Interviewer: The target is YcfA, a predicted bacterial RNA-binding protein of the HicA-like mRNA interferase family.

Target sequence: MSPKRPTETPKEVIRRLLADGWTERRGKGDHRNFVKPGHGVVTVDTGVREIPIGTLRNIYRVAGWPW

Starting nanobody, numbered sequentially along the chain: QVQLQESGGGLVQAGGSLRLSCAASGSISNILFMGWYRQAPGKEREFVAGITDIGRINYADSVKGRFTISRDNDTVYLQMNSLKPEDTAVYYCAAYIVDESDGGDFRQYWGQGTQVTVSS

Predicted structure:
């Protein structure tokens, strides 16, 4: 039986975005915006302990990562 | 508060090699990521290579097999072999730093850039 999809922390998601060539636009507060040519904008809420699964799935979709 | 200093750029003939270095200094906490981007005239800045604090490495498809990134503490290196004229660009070092004290502060830093010119 496959385990349920675990969620991820903001730090883990940001680490992967940076490794995949995304850069942050300068901003304030907990919501950090990342951009990459040819993609939409990914926003990561750094104020949460774990990213809600629905939000995480949307990040994967915009980033072009397999879910 | 954090400075990135690049070195190692220059002029080289096609097929040649260069090694870039970028040292981070200042008030440094956890460096989550260090990497290299480049920008040729009239083009957008593009990702070249990056390495995370946990050792994950990635390369742009255009440089795989020719470029090698490595990291030693707060310094990142880019060994560029088999250089081509299309590698000509200003190369920028980037670092993403997380200060986990006082609620966590996430910040991207950029170097001033170093010119790499590959003549045919």
């Amino acid at each position: 039986m496959s385990p349920k999809r675990p969620t991820e922390t903001p730090k883990e998601v940001i680490r992967r975005l940076l490794a995949d060539g995304w850069t942050e636009r300068r901003g304030k507060g907990d919501h950090r915006n990342f951009v990459k040519p040819g993609h939409g904008v990914v926003t990561v809420d750094t104020g949460v302990r774990e990213i809600p699964i629905g939000t995480l799935r949307n990040i994967y979709r915009v980033a072009g990562w397999p879910w | 508060q954090v400075q990135l200093q690049e070195s190692g750029g220059g002029l080289v003939q096609a097929g040649g090699s260069l090694r870039l270095s970028c040292a981070a200094s200042g008030s440094i906490s956890n460096i989550l990521f260090m990497g290299w981007y480049r920008q040729a005239p009239g083009k957008e800045r593009e990702f070249v290579a990056g390495i995370t604090d946990i050792g994950r490495i990635n390369y742009a498809d255009s440089v795989k097999g020719r470029f090698t990134i490595s990291r030693d503490n707060d310094t990142v290196y880019l060994q560029m072999n088999s250089l081509k004229p299309e590698d000509t660009a200003v190369y920028y070092c980037a670092a993403y730093i997380v200060d986990e004290s006082d609620g966590g502060d996430f910040r991207q830093y950029w170097g001033q850039g170093t010119q790499v010119t590959v003549s045919s």

Designer: All structures and binding effects here are computational predictions, not experimental measurements.

Interviewer: In CDR2, the binder's Asn58 hydrogen-bonds to the backbone of target Ala19. If we swap in Asn58→His, does the binder hold on any differently?

Designer: Yes, it is predicted to lose hold, so Asn58 stays. Histidine rests against Ala19 without the hydrogen bond, probably because its ring cannot place a donor where the amide does.

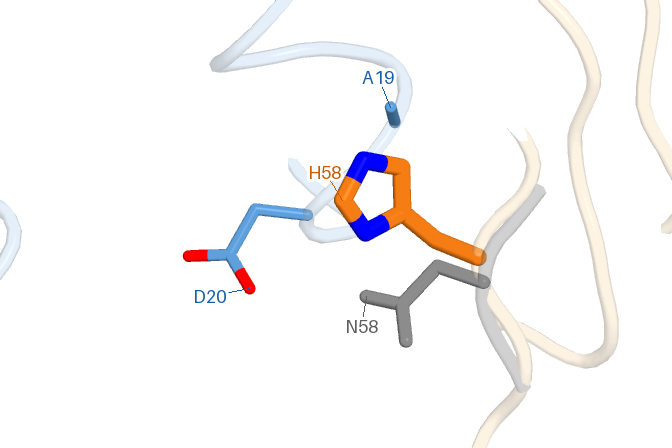
Asn58→His beside target Ala19 and Asp20, with the old side chain gray, the new one orange and the target's residues blue. In every panel, a dashed line is a polar contact in that particular model; the text follows the consensus of the predictions, so the two can differ.

Interviewer: Arg56, also in CDR2, touches target Ala19 and lies near target Arg16. Is Arg56→Trp worse at binding than the parent?

Designer: No, it's predicted to be better, and it becomes the parent. Tryptophan lies against target Arg15 and Arg16. The swap likely removes repulsion between positive charges while offering a broad ring for arginines to pack on.

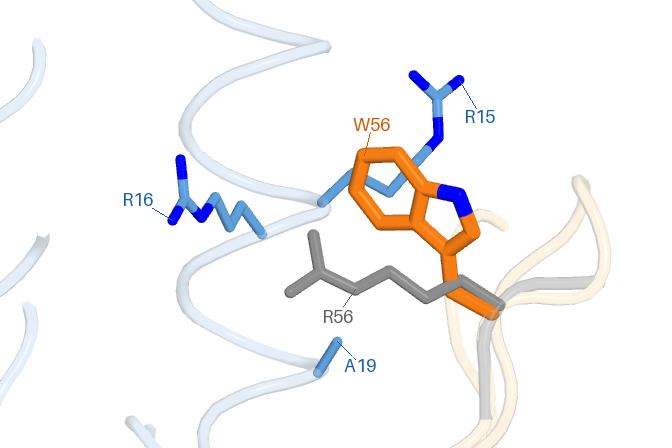
Arg56→Trp with target Arg15, Arg16 and Ala19.

Interviewer: In the same loop, Ile54 leans on target Arg15, and Asn58 has its bond to target Ala19. Does Ile54→Leu/Asn58→Asp weaken or strengthen binding?

Designer: It weakens predicted binding greatly. Leucine still touches Arg15, but aspartate loses the backbone bond and brings a negative charge near target Asp20. That repulsion is a plausible cause, though the leucine may contribute.

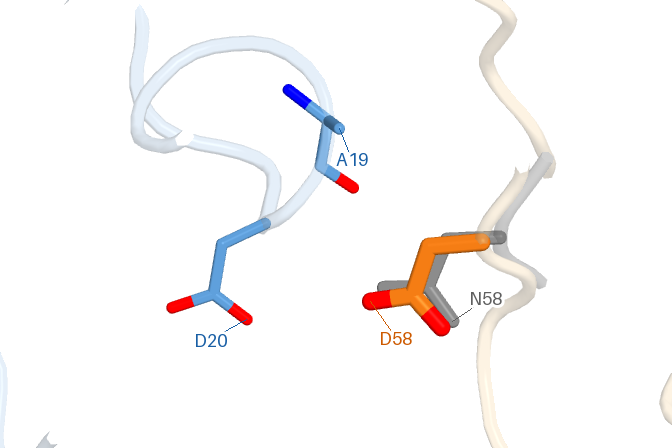
Asn58→Asp with target Ala19 and Asp20.

Interviewer: Tyr96 in CDR3 contacts target Ile14, Leu18, Glu24 and Phe34, and hydrogen-bonds to Glu24. Does Tyr96→Lys change the hold?

Designer: Yes, the modelled hold is far weaker. Lysine forms a salt bridge with Glu24 but keeps only Leu18 as a packing partner. The binder's Tyr37 and Trp110 also leave target Thr23, and its Gln108 loses a bond to the Glu24 backbone. A charge pair apparently cannot replace a ring covering this largely hydrophobic patch.

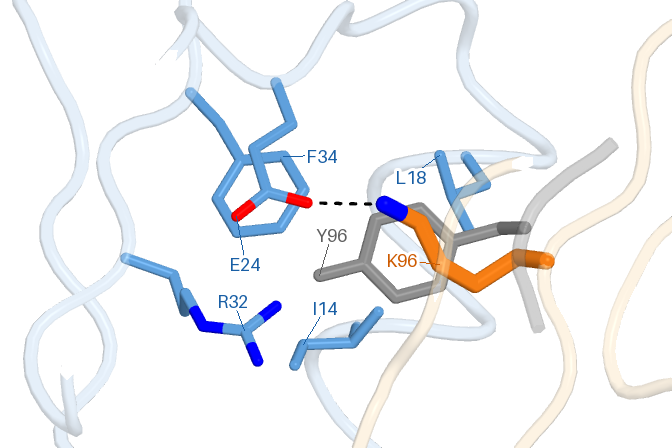
Tyr96→Lys with target Ile14, Leu18, Glu24, Arg32 and Phe34.

Interviewer: Thr52 in CDR2 sits against target Arg15. Is Thr52→Ser worse than the parent?

Designer: Yes, far worse in the prediction. Serine still touches Arg15, so the contacts don't explain the drop. Threonine's methyl group may help fill the space or steady the loop.

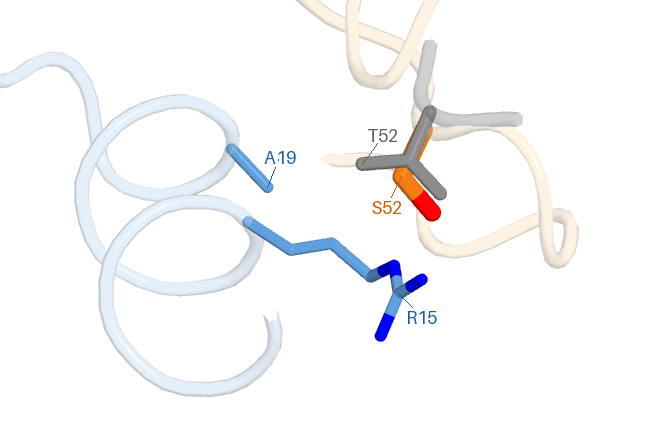
Thr52→Ser with target Arg15 and Ala19.

Interviewer: Leu32 in CDR1 packs against target Lys11, Ile14 and Arg15, while Tyr96 covers its patch and bonds to target Glu24. Does Leu32→Tyr/Tyr96→Phe weaken or strengthen binding?

Designer: It is expected to weaken it sharply. Tyr32 misses Ile14, Phe96 keeps only Ile14 and Leu18, and the binder's Trp56 comes off Arg15. Either the extra bulk at 32 or the missing hydroxyl at 96 could be responsible.

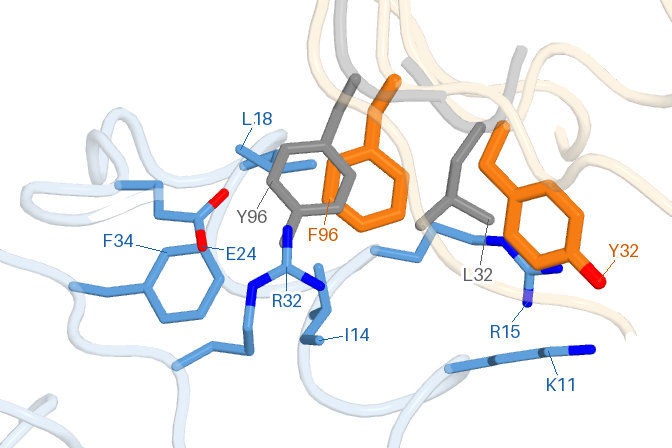
Leu32→Tyr/Tyr96→Phe with target Lys11, Ile14, Arg15, Leu18, Glu24 and Phe34.

Interviewer: Asn30 in CDR1 only grazes target Lys11, and Ile54 rests on target Arg15. With Asn30→Val/Ile54→Gln, does the binder hold on differently?

Designer: Yes, it loses much of its predicted hold. Valine finds no lasting partner and glutamine still meets Arg15, so the contacts say little. Both failed pairs that replace Ile54 hint that its branched shape matters, but neither isolates it.

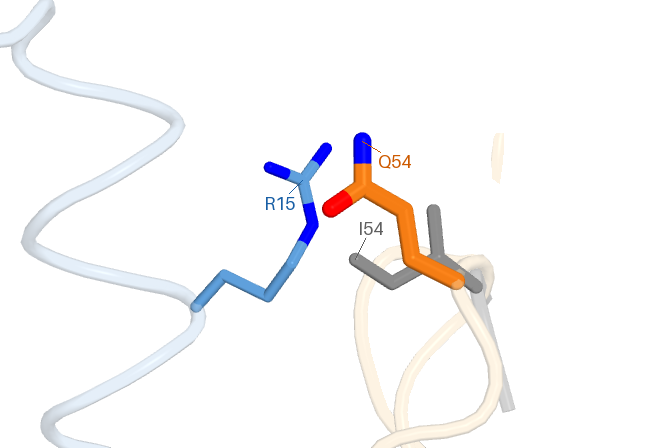
Ile54→Gln with target Arg15.

Interviewer: Glu100 in CDR3 forms a salt bridge with target Lys11. Is Glu100→Asp worse than the parent?

Designer: No, they're predicted to be comparable, and the parent keeps Glu100. The shorter aspartate makes no stable contact with the target, which suggests this bridge contributes little.

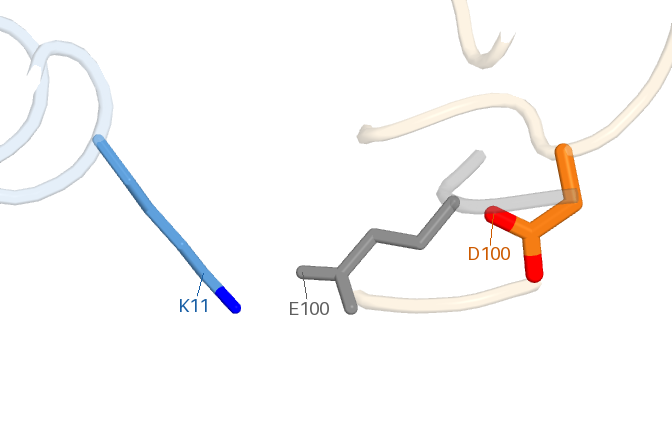
Glu100→Asp with target Lys11.

Interviewer: Asp53 in CDR2 forms a salt bridge with target Arg15. Does Asp53→Ser weaken or strengthen binding?

Designer: It weakens computed binding by a lot. Serine hydrogen-bonds to Arg15 but offers no countercharge. The binder's Trp56 also loses Arg15, and its Leu32 loses target Ile14. Aspartate may hold the arginine in place for the side chains clustered around it.

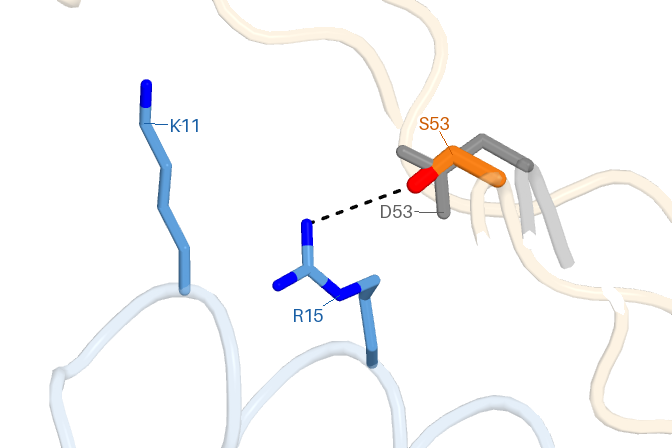
Asp53→Ser with target Lys11 and Arg15.

Interviewer: Phe33 in CDR1 lies on Leu18 and Ala19 of the target's helix. Does Phe33→Leu alter the grip?

Designer: Yes, the predicted grip is much poorer. Leucine reaches only Leu18. The binder's Tyr37 and Gln108 lose bonds to the backbone of target Trp22 and Glu24, and its Trp110 leaves target Thr23. The ring seems to help seat the wider interface.

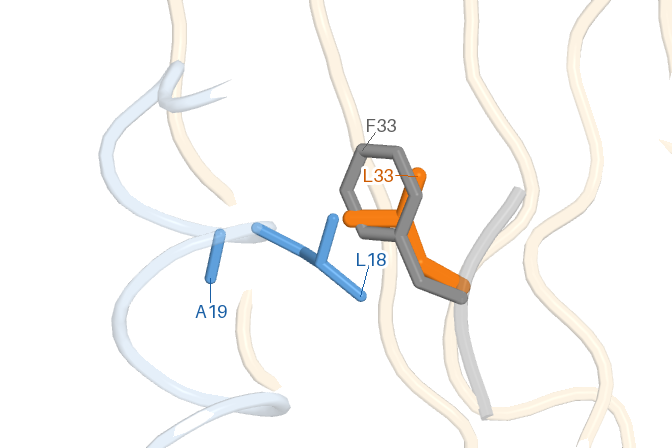
Phe33→Leu with target Leu18 and Ala19.

Interviewer: Asn30 brushes target Lys11. Phe106 in CDR3 touches target Lys11, Ile14 and Thr46, and its backbone bonds to target Arg32. Is Asn30→Gln/Phe106→Tyr worse than the parent?

Designer: No, the predictions are about level, so the parent stays. Glutamine gains a hydrogen bond to Lys11, and tyrosine keeps the old contacts while also packing on Arg32. These additions may be too exposed to water to pay off, or the two swaps may offset each other.

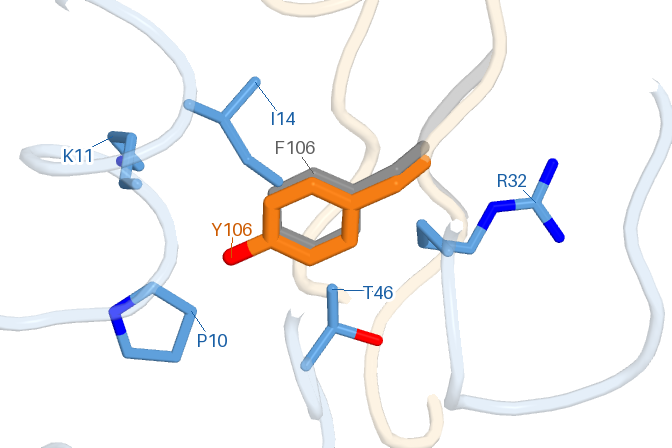
Phe106→Tyr with target Pro10, Lys11, Ile14, Arg32 and Thr46.

Interviewer: Tyr96 spans target Ile14, Leu18, Glu24 and Phe34, whereas Arg107, also in CDR3, has no regular partner. Does Tyr96→Leu/Arg107→Gly weaken or strengthen binding?

Designer: It weakens it heavily in the prediction. No reliable bound arrangement emerges, so there are no contacts to interpret. Losing the tyrosine fits the earlier results at 96, but glycine could also loosen the loop.

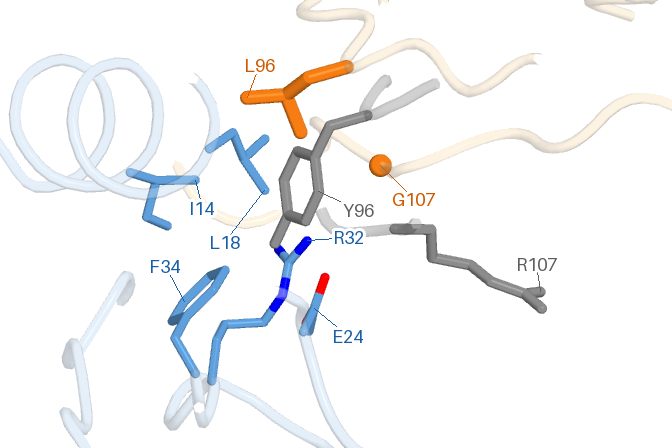
Tyr96→Leu/Arg107→Gly with target Ile14, Leu18, Glu24, Arg32 and Phe34.

Interviewer: Back to Phe33, on target Leu18 and Ala19. If we swap in Phe33→Lys, is the hold any different?

Designer: Yes, it is predicted to be far weaker, and the binder's placement becomes uncertain. Burying a charge against those nonpolar residues would probably be costly.

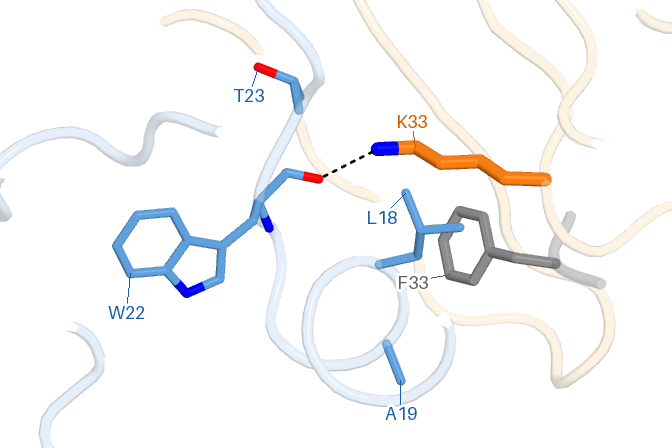
Phe33→Lys with target Leu18, Ala19, Trp22 and Thr23.

Interviewer: Together, Leu32 and Phe33 cover target Lys11, Ile14, Arg15, Leu18 and Ala19. Is Leu32→Ile/Phe33→Met worse than the parent?

Designer: Yes, much worse as modelled. Isoleucine retains only Lys11 and methionine only Leu18, while the binder's Gln108 loses its bond to target Glu24. Both remain hydrophobic, so shape is the likely issue, though this pair alone cannot assign blame.

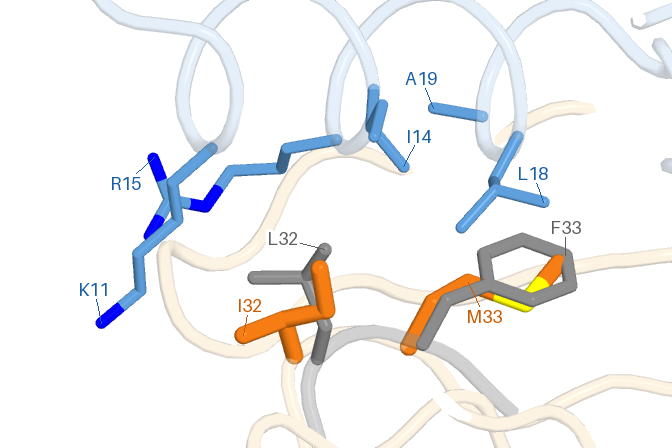
Leu32→Ile/Phe33→Met with target Lys11, Ile14, Arg15, Leu18 and Ala19.

Interviewer: Gln108 in CDR3 hydrogen-bonds to the backbone of target Glu24. Does Gln108→Phe weaken or strengthen binding?

Designer: It strengthens predicted binding, and this design becomes the parent. The ring packs against target Leu18, Thr23 and Glu24, and the binder's Tyr37 gains a bond to the backbone of target Gly21. Covering more nonpolar surface seems to outweigh both the lost glutamine bond and the binder's Phe106 leaving target Ile14 and Thr46.

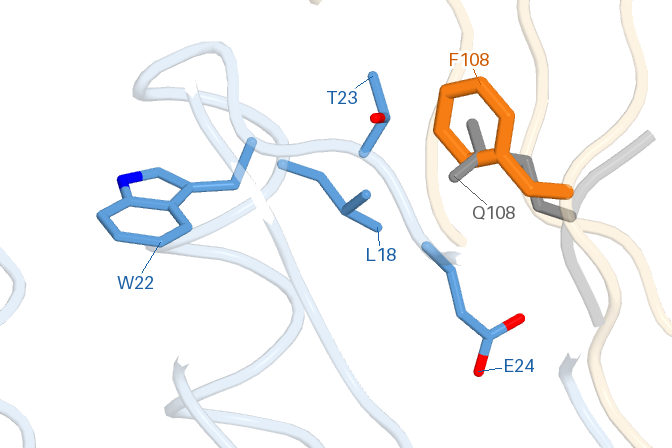
Gln108→Phe with target Leu18, Trp22, Thr23 and Glu24.

Interviewer: Thr52 touches target Arg15, and Ser101 in CDR3 makes no consistent contact. With Thr52→Gln/Ser101→Asp, does the binder hold on differently?

Designer: Yes, it is expected to hold on better, and both swaps join the parent. Glutamine packs on Arg15 and hydrogen-bonds to both its side chain and its backbone, while Asp101 stays clear of the target. Elsewhere, the binder's Asp105 gains a salt bridge with target Arg32, though its Asn58 and Tyr37 lose bonds to the target's backbone. Glutamine's reach is a tempting explanation, but the aspartate could help by altering CDR3 or the overall charge.

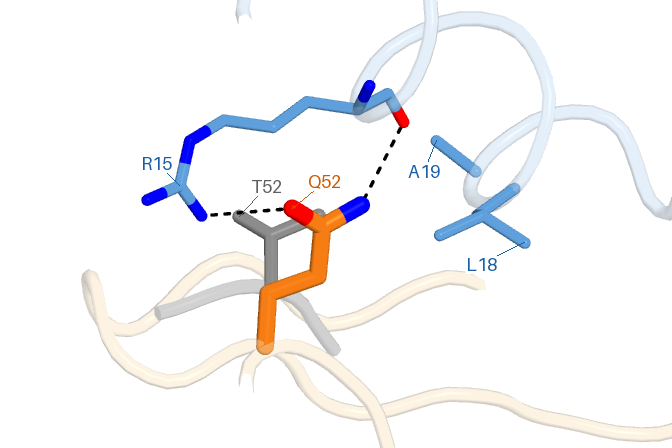
Thr52→Gln with target Arg15, Leu18 and Ala19.

Interviewer: Phe108 now lies on target Leu18, Thr23 and Glu24, with its own backbone bonded to Glu24. Is Phe108→Gln worse than this parent?

Designer: Yes, it's predicted to be worse, so Phe108 stays. Glutamine touches Glu24 and bonds to its backbone, but gives up Leu18 and Thr23. The ring is thus favored in both backgrounds, probably for that broader packing.

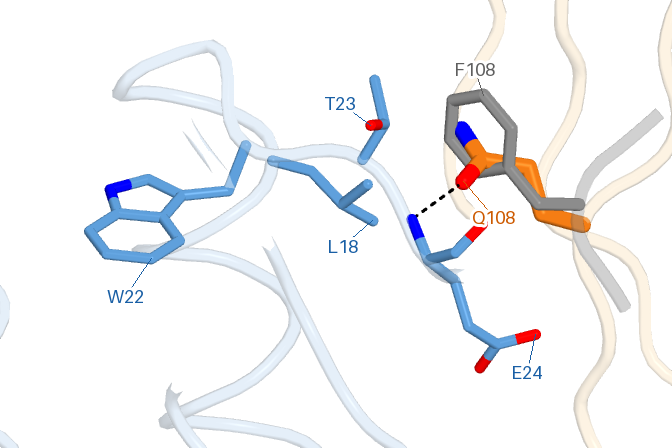
Phe108→Gln with target Leu18, Trp22, Thr23 and Glu24.

Interviewer: In this parent, Phe33 rests on target Leu18. Does Phe33→Val weaken or strengthen binding?

Designer: It weakens predicted binding severely, leaving no trustworthy picture of the complex. Valine is presumably too small to fill the ring's space. With leucine also failing, hydrophobicity alone seems insufficient here.

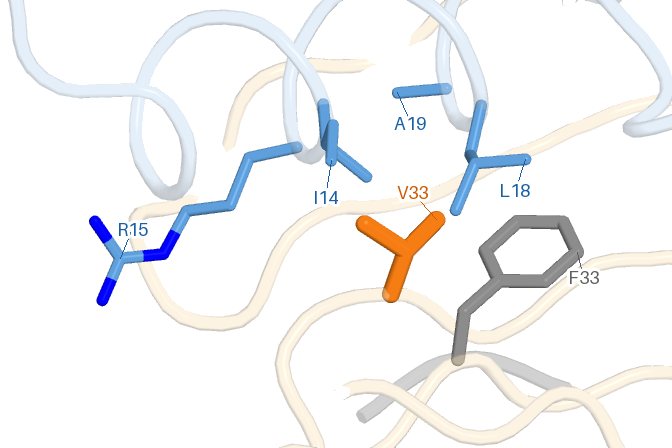
Phe33→Val with target Ile14, Arg15, Leu18 and Ala19.

Interviewer: Leu32 now touches target Lys11 and Arg15. Does Leu32→Ile on its own change the hold?

Designer: Not really; the prediction is much as before, and Leu32 stays. Isoleucine keeps both partners. The binder's Glu100 gains a salt bridge with Lys11, while its Asp105 loses the one with target Arg32. This tolerance points toward methionine as the trouble in Leu32→Ile/Phe33→Met, although that pair had a different parent.

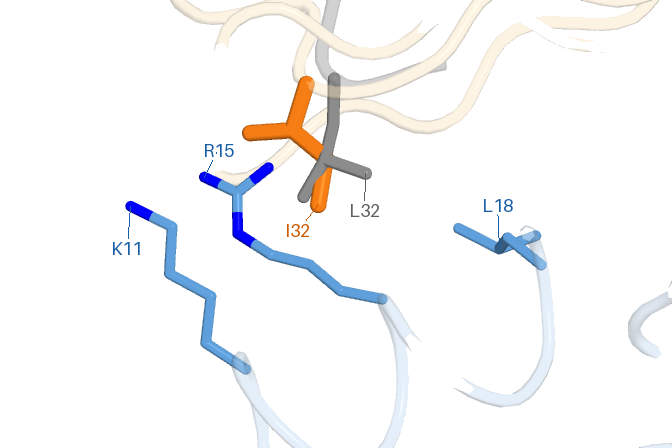
Leu32→Ile with target Lys11, Arg15 and Leu18.

Interviewer: Which design comes out best overall?

Designer: The one carrying Thr52→Gln/Arg56→Trp/Ser101→Asp/Gln108→Phe. It is predicted to bind far better than the starting nanobody, with a confidently modelled interface.

Final sequence: QVQLQESGGGLVQAGGSLRLSCAASGSISNILFMGWYRQAPGKEREFVAGIQDIGWINYADSVKGRFTISRDNDTVYLQMNSLKPEDTAVYYCAAYIVDEDDGGDFRFYWGQGTQVTVSS

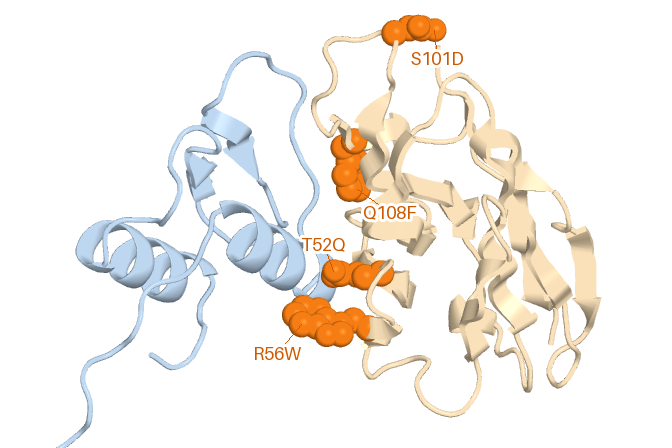
The whole final complex, with the target pale blue, the binder pale orange and the side chains that differ from the start as orange spheres.

Interviewer: So what does this target want from a binder?

Designer: The predictions favor aromatic rings around target Leu18: the binder's Phe33, Tyr96, which also covers target Ile14, and Phe108, which extends to target Thr23 and Glu24. They also favor surrounding target Arg15 with CDR2, using a negative charge at 53 and tryptophan at 56. Glutamine at 52 and isoleucine at 54 suit this cluster, though their evidence comes from paired swaps. At binder position 58, asparagine fares best of the residues tried.

There is more freedom at 32, where leucine or isoleucine serves, and at 100, whose salt bridge looks dispensable. The predictions argue against non-aromatic or charged replacements at 33 and 96, shrinking 52 to serine, removing the charge at 53, and placing like charges near target Arg16 or, less certainly, target Asp20.